Client: One glutamate on a helix of this target sits amid the binder's first two CDR loops. I'd like to start there. The target is a bacterial DUF7417 domain-containing protein, possibly just one domain of it.

Target sequence: MNQKEIGDLIDSVIDYEMGEMPADKVTPFFQQLIDSGLAWSLQGFYGRHARSLIDSGLCHMDQGRRPNLSGS

Starting nanobody: QVQLVESGGGLVQPGGSLRLSCVASGFPDSDYPMNWFRQAPGKEREFVAGVLVVLNLPYYADSVKGRFTVSRDDAKNTVYLQMNSLKPEDTGVYYCKRYDVPRLTFLWGQGTQVTVSS

Computed backbone of the complex, before any changes:
């Protein structure tokens, strides 16, 4: 992410924590946190919330491709 | 069952003080942001105060800065609002708010009435 994109995401974190974020924007916001890796670096509730959204299919992890494991 | 319960409201004279509490019960996490809002008769709910957890900093609406102090006790899953130098314009129902992950929506408490009148 570039500097402007990081700044915009931090602004969104503040909006979320202030209760100013519309409810329909919360799931896309958490997707951005997951995509950037911030979900796992911020306060613990972010990671737990992000995990819950992934487990329920509302968010997804980036496709971190593993090497070909069938390479047998 | 999850819920937010506000308490500590009442009738006070101008210049008086009240301390509000919001207890979150049924939530597994005690580190979520919980914020204070208020609603005067005939008006929309407005933000009052909260703690920015990411920065560990209190944040206040301009109309209450210097008079109100927000704090939290994570061990009790409780947030407090100390209201000093109360004015008639502070009259309203005070609510706390937090996000409810399973329901994908913000949860509000039932509210506690604050009335500032002589």
């Amino acid at each position: 992410m570039n500097q402007k994109e990081i700044g915009d995401l931090i602004d969104s974190v503040i909006d979320y924590e202030m209760g100013e974020m519309p409810a329909d924007k919360v799931t896309p916001f958490f997707q951005q946190l997951i995509d950037s890796g911030l979900a796992w670096s911020l306060q613990g509730f972010y990671g737990r919330h992000a995990r819950s959204l992934i487990d329920s299919g509302l968010c997804h992890m980036d496709q971190g491709r593993r090497p070909n494991l069938s390479g047998s | 069952q999850v819920q937010l319960v506000e308490s500590g409201g009442g009738l006070v004279q101008p210049g008086g003080s009240l301390r509000l509490s919001c207890v979150a019960s049924g939530f597994p996490d005690s580190d979520y942001p919980m914020n204070w809002f208020r609603q005067a008769p005939g008006k929309e709910r407005e933000f009052v105060a909260g703690v920015l957890v990411v920065l560990n900093l209190p944040y206040y609406a301009d109309s209450v800065k210097g008079r109100f102090t927000v704090s939290r006790d994570d061990a009790k899953n409780t947030v407090y609002l100390q209201m000093n130098s109360l004015k008639p314009e502070d009259t309203g129902v005070y609510y706390c708010k937090r996000y409810d992950v399973p329901r994908l929506t913000f949860l509000w408490g039932q509210g506690t009435q604050v009335t500032v009148s002589s």

Consultant: That is the target's Glu17, numbering sequentially along each chain rather than by an antibody scheme. Binder CDR2 hydrogen-bonds to it, CDR1 reaches across to the target's Phe45, Arg48 and His49, and CDR3 lies against its Tyr16, Ala23 and Val26. All structures and binding changes here come from computation, not measurement. Each mutant is made from the running best and compared with it.

Client: What happens with N35R and F106I together?

Consultant: Binder Asn35 hydrogen-bonds to the target's Glu17 backbone and touches Met18, while binder Phe106 rests on Tyr16, Ala23 and Val26. Predicted binding is greatly reduced, and the mutant finds no reliable placement. Arginine may crowd the site, or isoleucine may cover too little of it; their effects can't be separated.

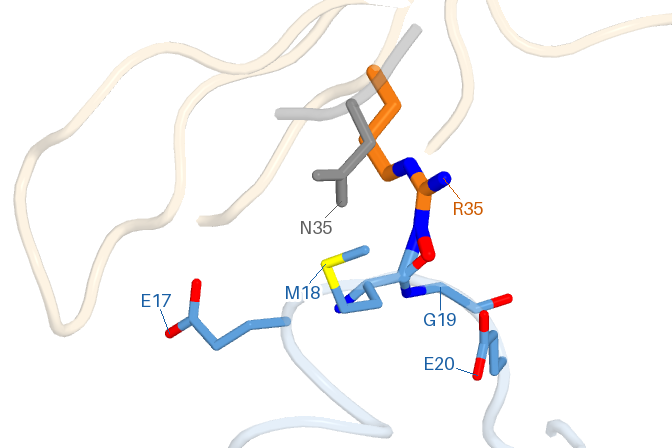
N35R beside target Glu17, Met18, Gly19 and Glu20, with the old side chain gray, the new one orange and target residues blue. Dashes in these pictures mark polar contacts in a single prediction; the text follows the consensus of the predictions, so the two can differ.

Client: And F106W by itself?

Consultant: This replaces the same CDR3 ring on the target's Tyr16, Ala23 and Val26. The modelled interaction gets much stronger, making this the running best. Trp106 contacts Tyr16, Gly19 and Ala23 and hydrogen-bonds to the Met21 backbone. The indole probably suits this loop because it offers both a broad face and an NH donor.

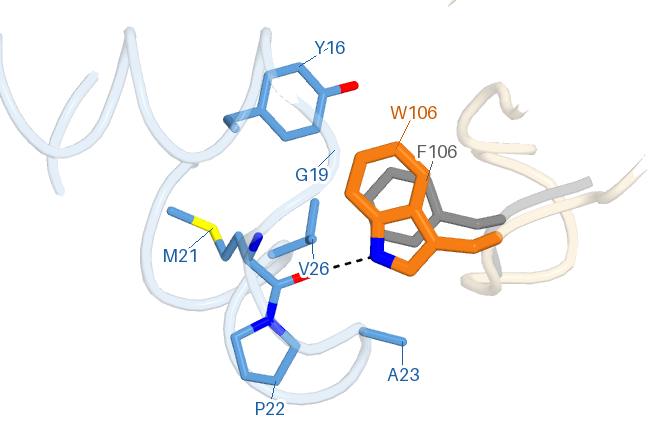
F106W with target Tyr16, Gly19, Met21, Pro22, Ala23 and Val26.

Client: What about L52S with V54F, in CDR2?

Consultant: Binder Leu52 only grazes the target's Ile14, Glu17 and Met18. Binder Val54 sits against Val13 and Glu17, bonding to the latter through its backbone. The calculation disfavors the pair. The new serine hydrogen-bonds to Glu17, and the phenylalanine reaches Ile10, Val13 and Leu42, but binder Asp31 leaves Phe45. Added contacts may not pay for a shifted fit, though either edit could be responsible.

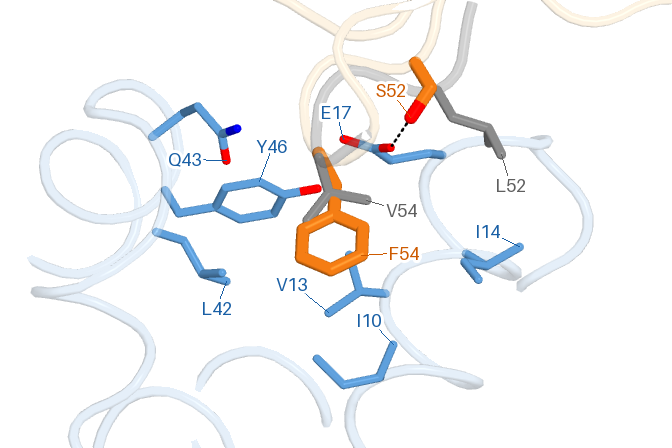
L52S and V54F among target Ile10, Val13, Ile14, Glu17, Leu42, Gln43 and Tyr46.

Client: How does P33A fare?

Consultant: Binder Pro33, in CDR1, nestles against the target's Glu17 and Phe45. Predicted binding is reduced. Alanine keeps only the Glu17 contact, so the proline ring probably contributes by meeting Phe45, and perhaps by stiffening the loop.

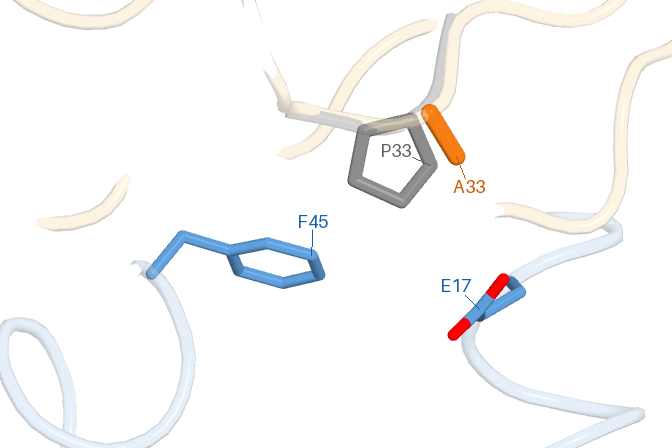
P33A next to target Glu17 and Phe45.

Client: And P33M?

Consultant: Again the proline against the target's Glu17 and Phe45 is replaced, and the modelled interaction gets much weaker. Methionine touches both and adds Tyr16, but binder Asp29 loses its salt bridge to Arg48 and binder Tyr32 comes off Phe45. Taken with alanine, this suggests that proline's compact, rigid shape positions CDR1.

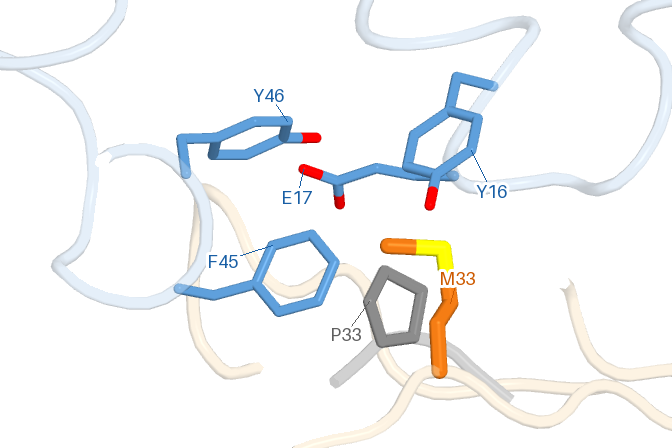
P33M with target Tyr16, Glu17, Phe45 and Tyr46.

Client: What does Y99K do in CDR3?

Consultant: Binder Tyr99 lies on the target's Tyr16, Ala23 and Val26. This edit is strongly disfavored by the calculation, with no dependable pose to inspect. A charged, flexible lysine is presumably a poor substitute for a ring on this largely nonpolar patch.

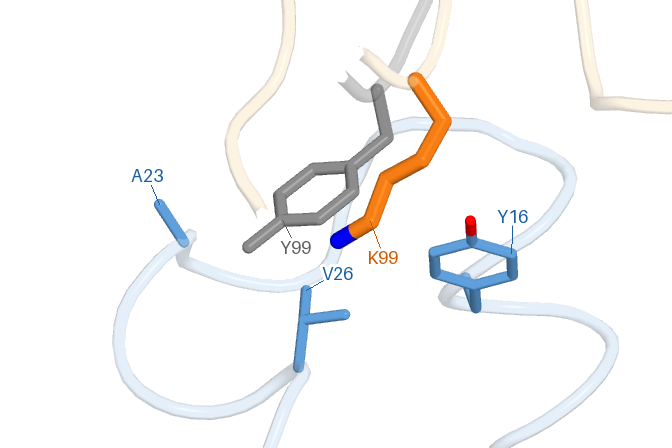
Y99K laid onto the earlier design's pose, with target Tyr16, Ala23 and Val26.

Client: Back in CDR1, what about Y32F?

Consultant: In the running best, binder Tyr32 leans on the target's Phe45. Predicted binding is essentially unchanged, so tyrosine stays. Phenylalanine touches Tyr16, Phe45 and His49 without a clear gain, and the hydroxyl appears dispensable.

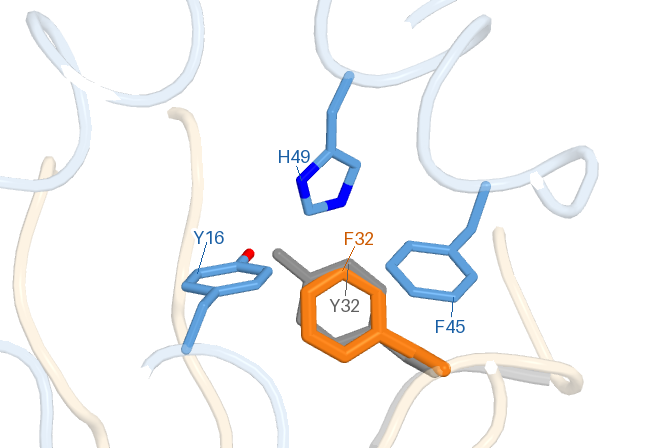
Y32F near target Tyr16, Phe45 and His49.

Client: And Y32S?

Consultant: That swaps the ring on the target's Phe45 for a small polar group. Predicted binding is sharply reduced. Serine still touches Phe45, but contacts shift elsewhere: some form, while binder Asn35, Tyr99 and Leu104 lose Met18, Ala23 and Leu58 respectively. Serine may be too short to keep the binder seated as before.

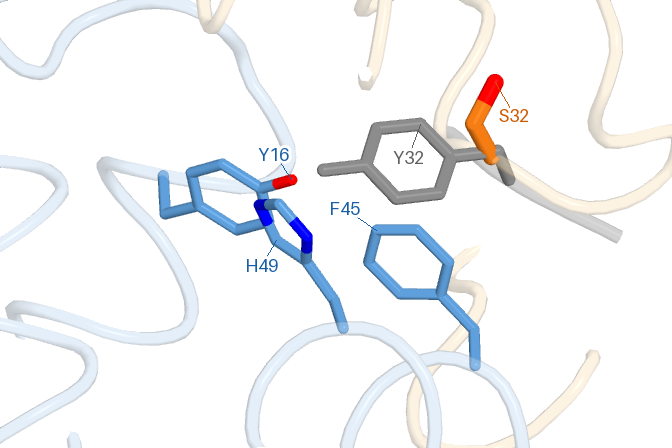
Y32S facing target Tyr16, Phe45 and His49.

Client: What about Y32E?

Consultant: The tyrosine on the target's Phe45 now gives way to an acid. The calculation favors this, and it joins Trp106 in the running best. Glu32 lies against Phe45 and His49 and hydrogen-bonds to the histidine. Its methylene groups probably preserve the packing while its carboxylate reaches a polar partner.

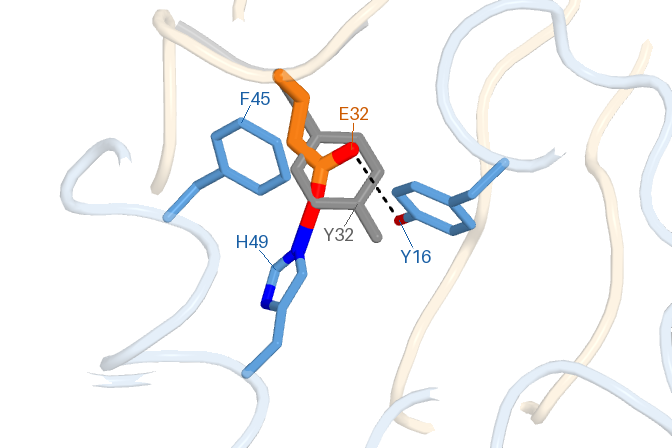
Y32E alongside target Tyr16, Phe45 and His49.

Client: How does Y99F compare?

Consultant: Binder Tyr99 still covers the target's Tyr16, Ala23 and Val26. The modelled interaction stays about the same, and the edit isn't kept. Phenylalanine holds all three contacts, although binder Leu104 slips off Leu58. Given the lysine result, the ring seems to matter more than the hydroxyl.

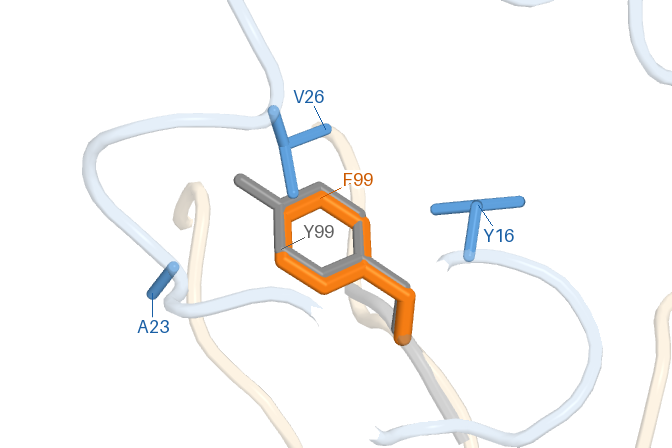
Y99F against target Tyr16, Ala23 and Val26.

Client: What happens when D29S and E32G are combined?

Consultant: Binder Asp29 forms a salt bridge with the target's Arg48, and binder Glu32 engages Phe45 and His49. The modelled interaction becomes far weaker. Serine hardly reaches Arg48, glycine just brushes Phe45, and binder Asp31 loses a hydrogen bond to the Phe45 backbone. CDR1 likely loses its grip on this helix, but this mutant can't apportion the loss.

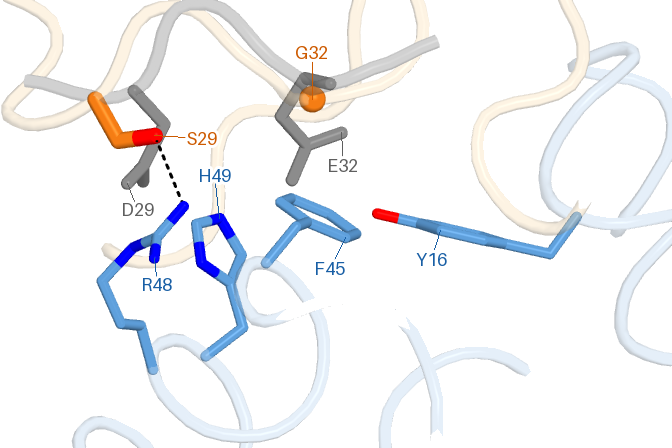
D29S and E32G with target Tyr16, Phe45, Arg48 and His49.

Client: And E32F with K97M?

Consultant: Binder Glu32 hydrogen-bonds to the target's His49 and touches Phe45; binder Lys97 hydrogen-bonds to the Gly19 backbone. Predicted binding is reduced. Phenylalanine contacts Tyr16 and Phe45, methionine rests on Gly19, and both hydrogen bonds are gone. Phenylalanine earlier only matched tyrosine, which glutamate surpassed, so E32F could account for this, though K97M isn't isolated.

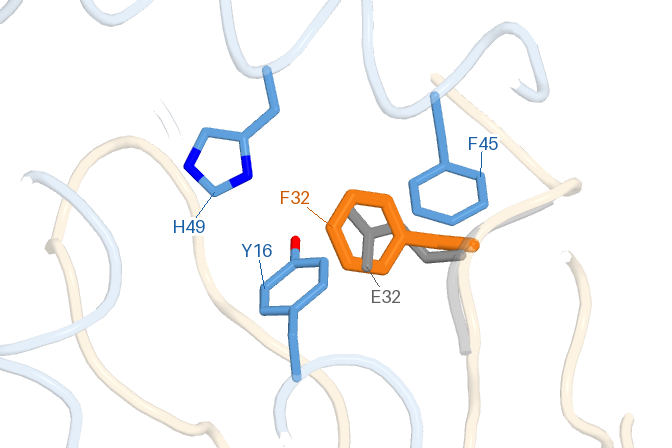
E32F, one of the two edits, with target Tyr16, Phe45 and His49.

Client: What does E32G do alone?

Consultant: It removes the side chain lying on the target's Phe45 and His49, and the calculation heavily disfavors it. Glycine scarcely meets Phe45, and binder Asp31 again loses its bond to that residue's backbone. Lost packing and a floppier loop are plausible causes. This edit suffices for a large drop, leaving the cost of D29S unknown.

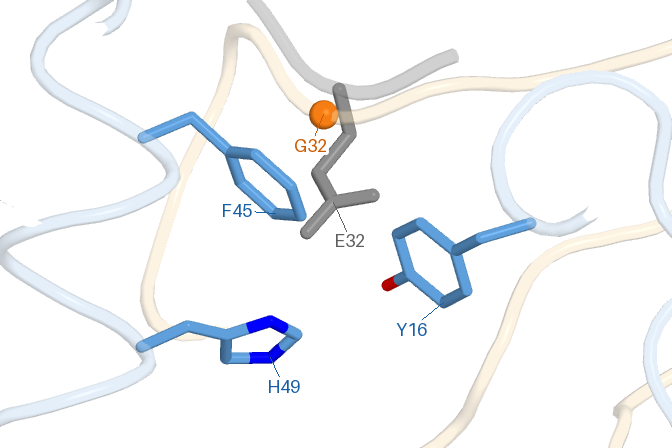
E32G beside target Tyr16, Phe45 and His49.

Client: And K97T?

Consultant: Binder Lys97 touches the target's Gly19 and hydrogen-bonds to its backbone. Predicted binding is about unchanged, and lysine remains. Threonine makes no lasting target contact, while binder Tyr99 gains a hydrogen bond to the Ala23 backbone. Either that compensates, or the lysine's bond is worth little.

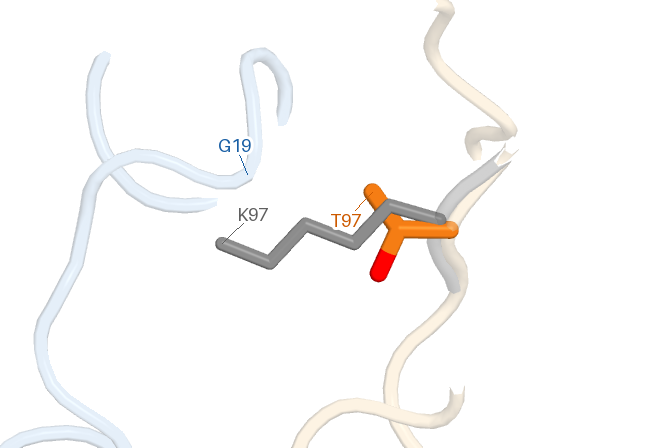
K97T near target Gly19.

Client: What about V53R in CDR2?

Consultant: Binder Val53 bonds through its backbone to the target's Glu17 and Gln43, and nestles against Gln43 and Phe45. The calculation has no real preference, so the running best stands. Arginine retains both bonds and the Phe45 contact. Such a different side chain is probably tolerated because the main chain does the bonding.

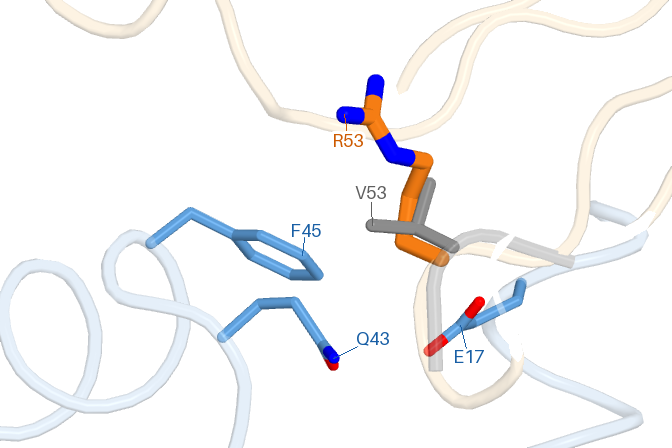
V53R with target Glu17, Gln43 and Phe45.

Client: And V53L with V101L?

Consultant: Binder Val53 has those same contacts with the target's Glu17, Gln43 and Phe45, and binder Val101 touches the target's His49 and Leu53. Predicted binding is improved, and both edits enter the running best. The leucine at binder position 53 keeps the backbone bonds and Gln43 contact but leaves Phe45, while Leu101 keeps valine's partners. Elsewhere, binder Pro33 gains Tyr16, Leu52 gains Ile14 and Tyr99 bonds to the Ala23 backbone, though Asp31 loses its bond to Phe45. A snugger overall fit is plausible, but neither edit can be credited alone.

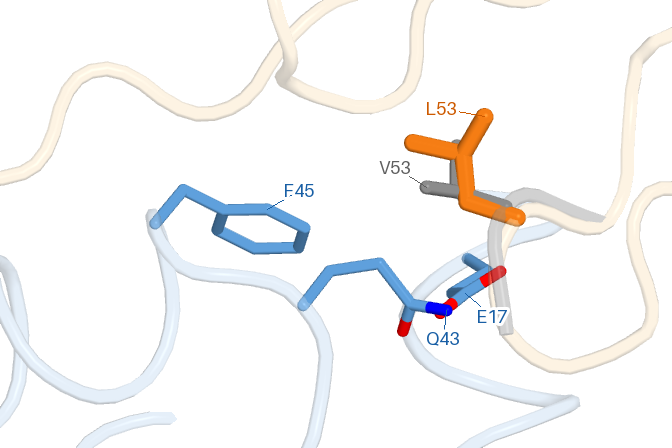
V53L, one of the two edits, with target Glu17, Gln43 and Phe45.

Client: How does V54T fare?

Consultant: Binder Val54 sits against the target's Val13 and Glu17, with a backbone bond to Glu17. The modelled interaction is little changed, and valine stays. The similarly shaped threonine adds a hydrogen bond to Glu17 but gives up the packing, probably a roughly even trade.

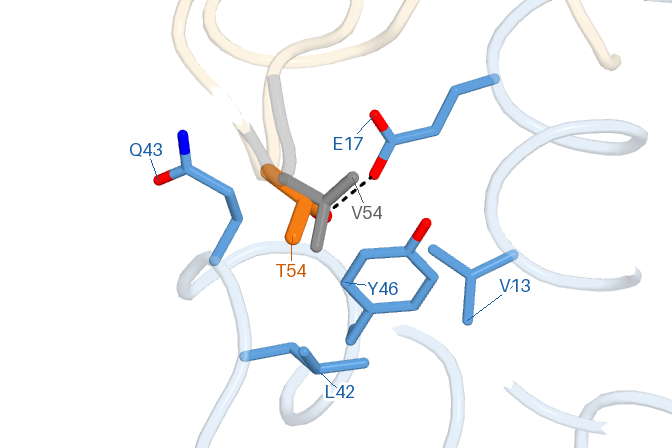
V54T among target Val13, Glu17, Leu42, Gln43 and Tyr46.

Client: Which design is best overall?

Consultant: The one carrying Y32E, V53L, V101L and F106W. Its predicted binding is greatly improved over the start, and its interface is modelled with confidence.

Final sequence: QVQLVESGGGLVQPGGSLRLSCVASGFPDSDEPMNWFRQAPGKEREFVAGVLLVLNLPYYADSVKGRFTVSRDDAKNTVYLQMNSLKPEDTGVYYCKRYDLPRLTWLWGQGTQVTVSS

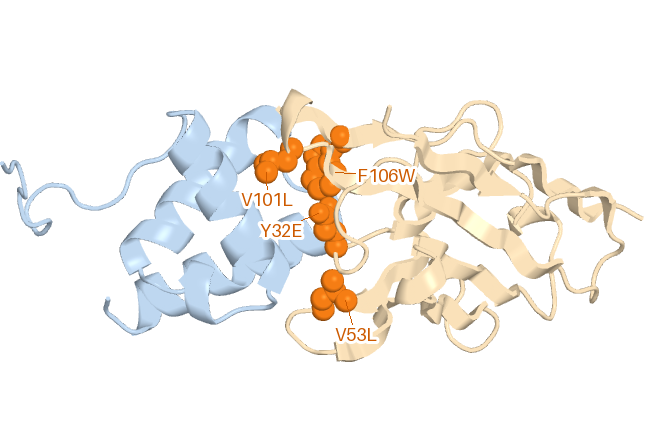
The whole final complex, with the target pale blue, the binder pale orange and side chains that differ from the start as orange spheres.

Client: So what does this target want from a binder?

Consultant: The predictions favor aromatic rings in CDR3 over the target's Tyr16 and Ala23: tyrosine or phenylalanine at binder position 99, and tryptophan at 106, which also bonds to the Met21 backbone. In CDR1 they favor proline at 33 and glutamate at 32, long enough to lie on the target's Phe45 and bond to His49. Binder Asp29 and Asp31 pair with Arg48, though their individual worth is untested.

Around the target's Glu17, the favored designs keep hydrogen bonds from the binder's backbone at 53 and 54 and from its Asn35. Leucines at binder positions 53 and 101 are favored as a pair, while threonine at 54 or 97 is tolerated. The calculations argue against glycine or serine at 32, alanine or methionine at 33, lysine at 99, and the combinations of N35R with F106I and L52S with V54F.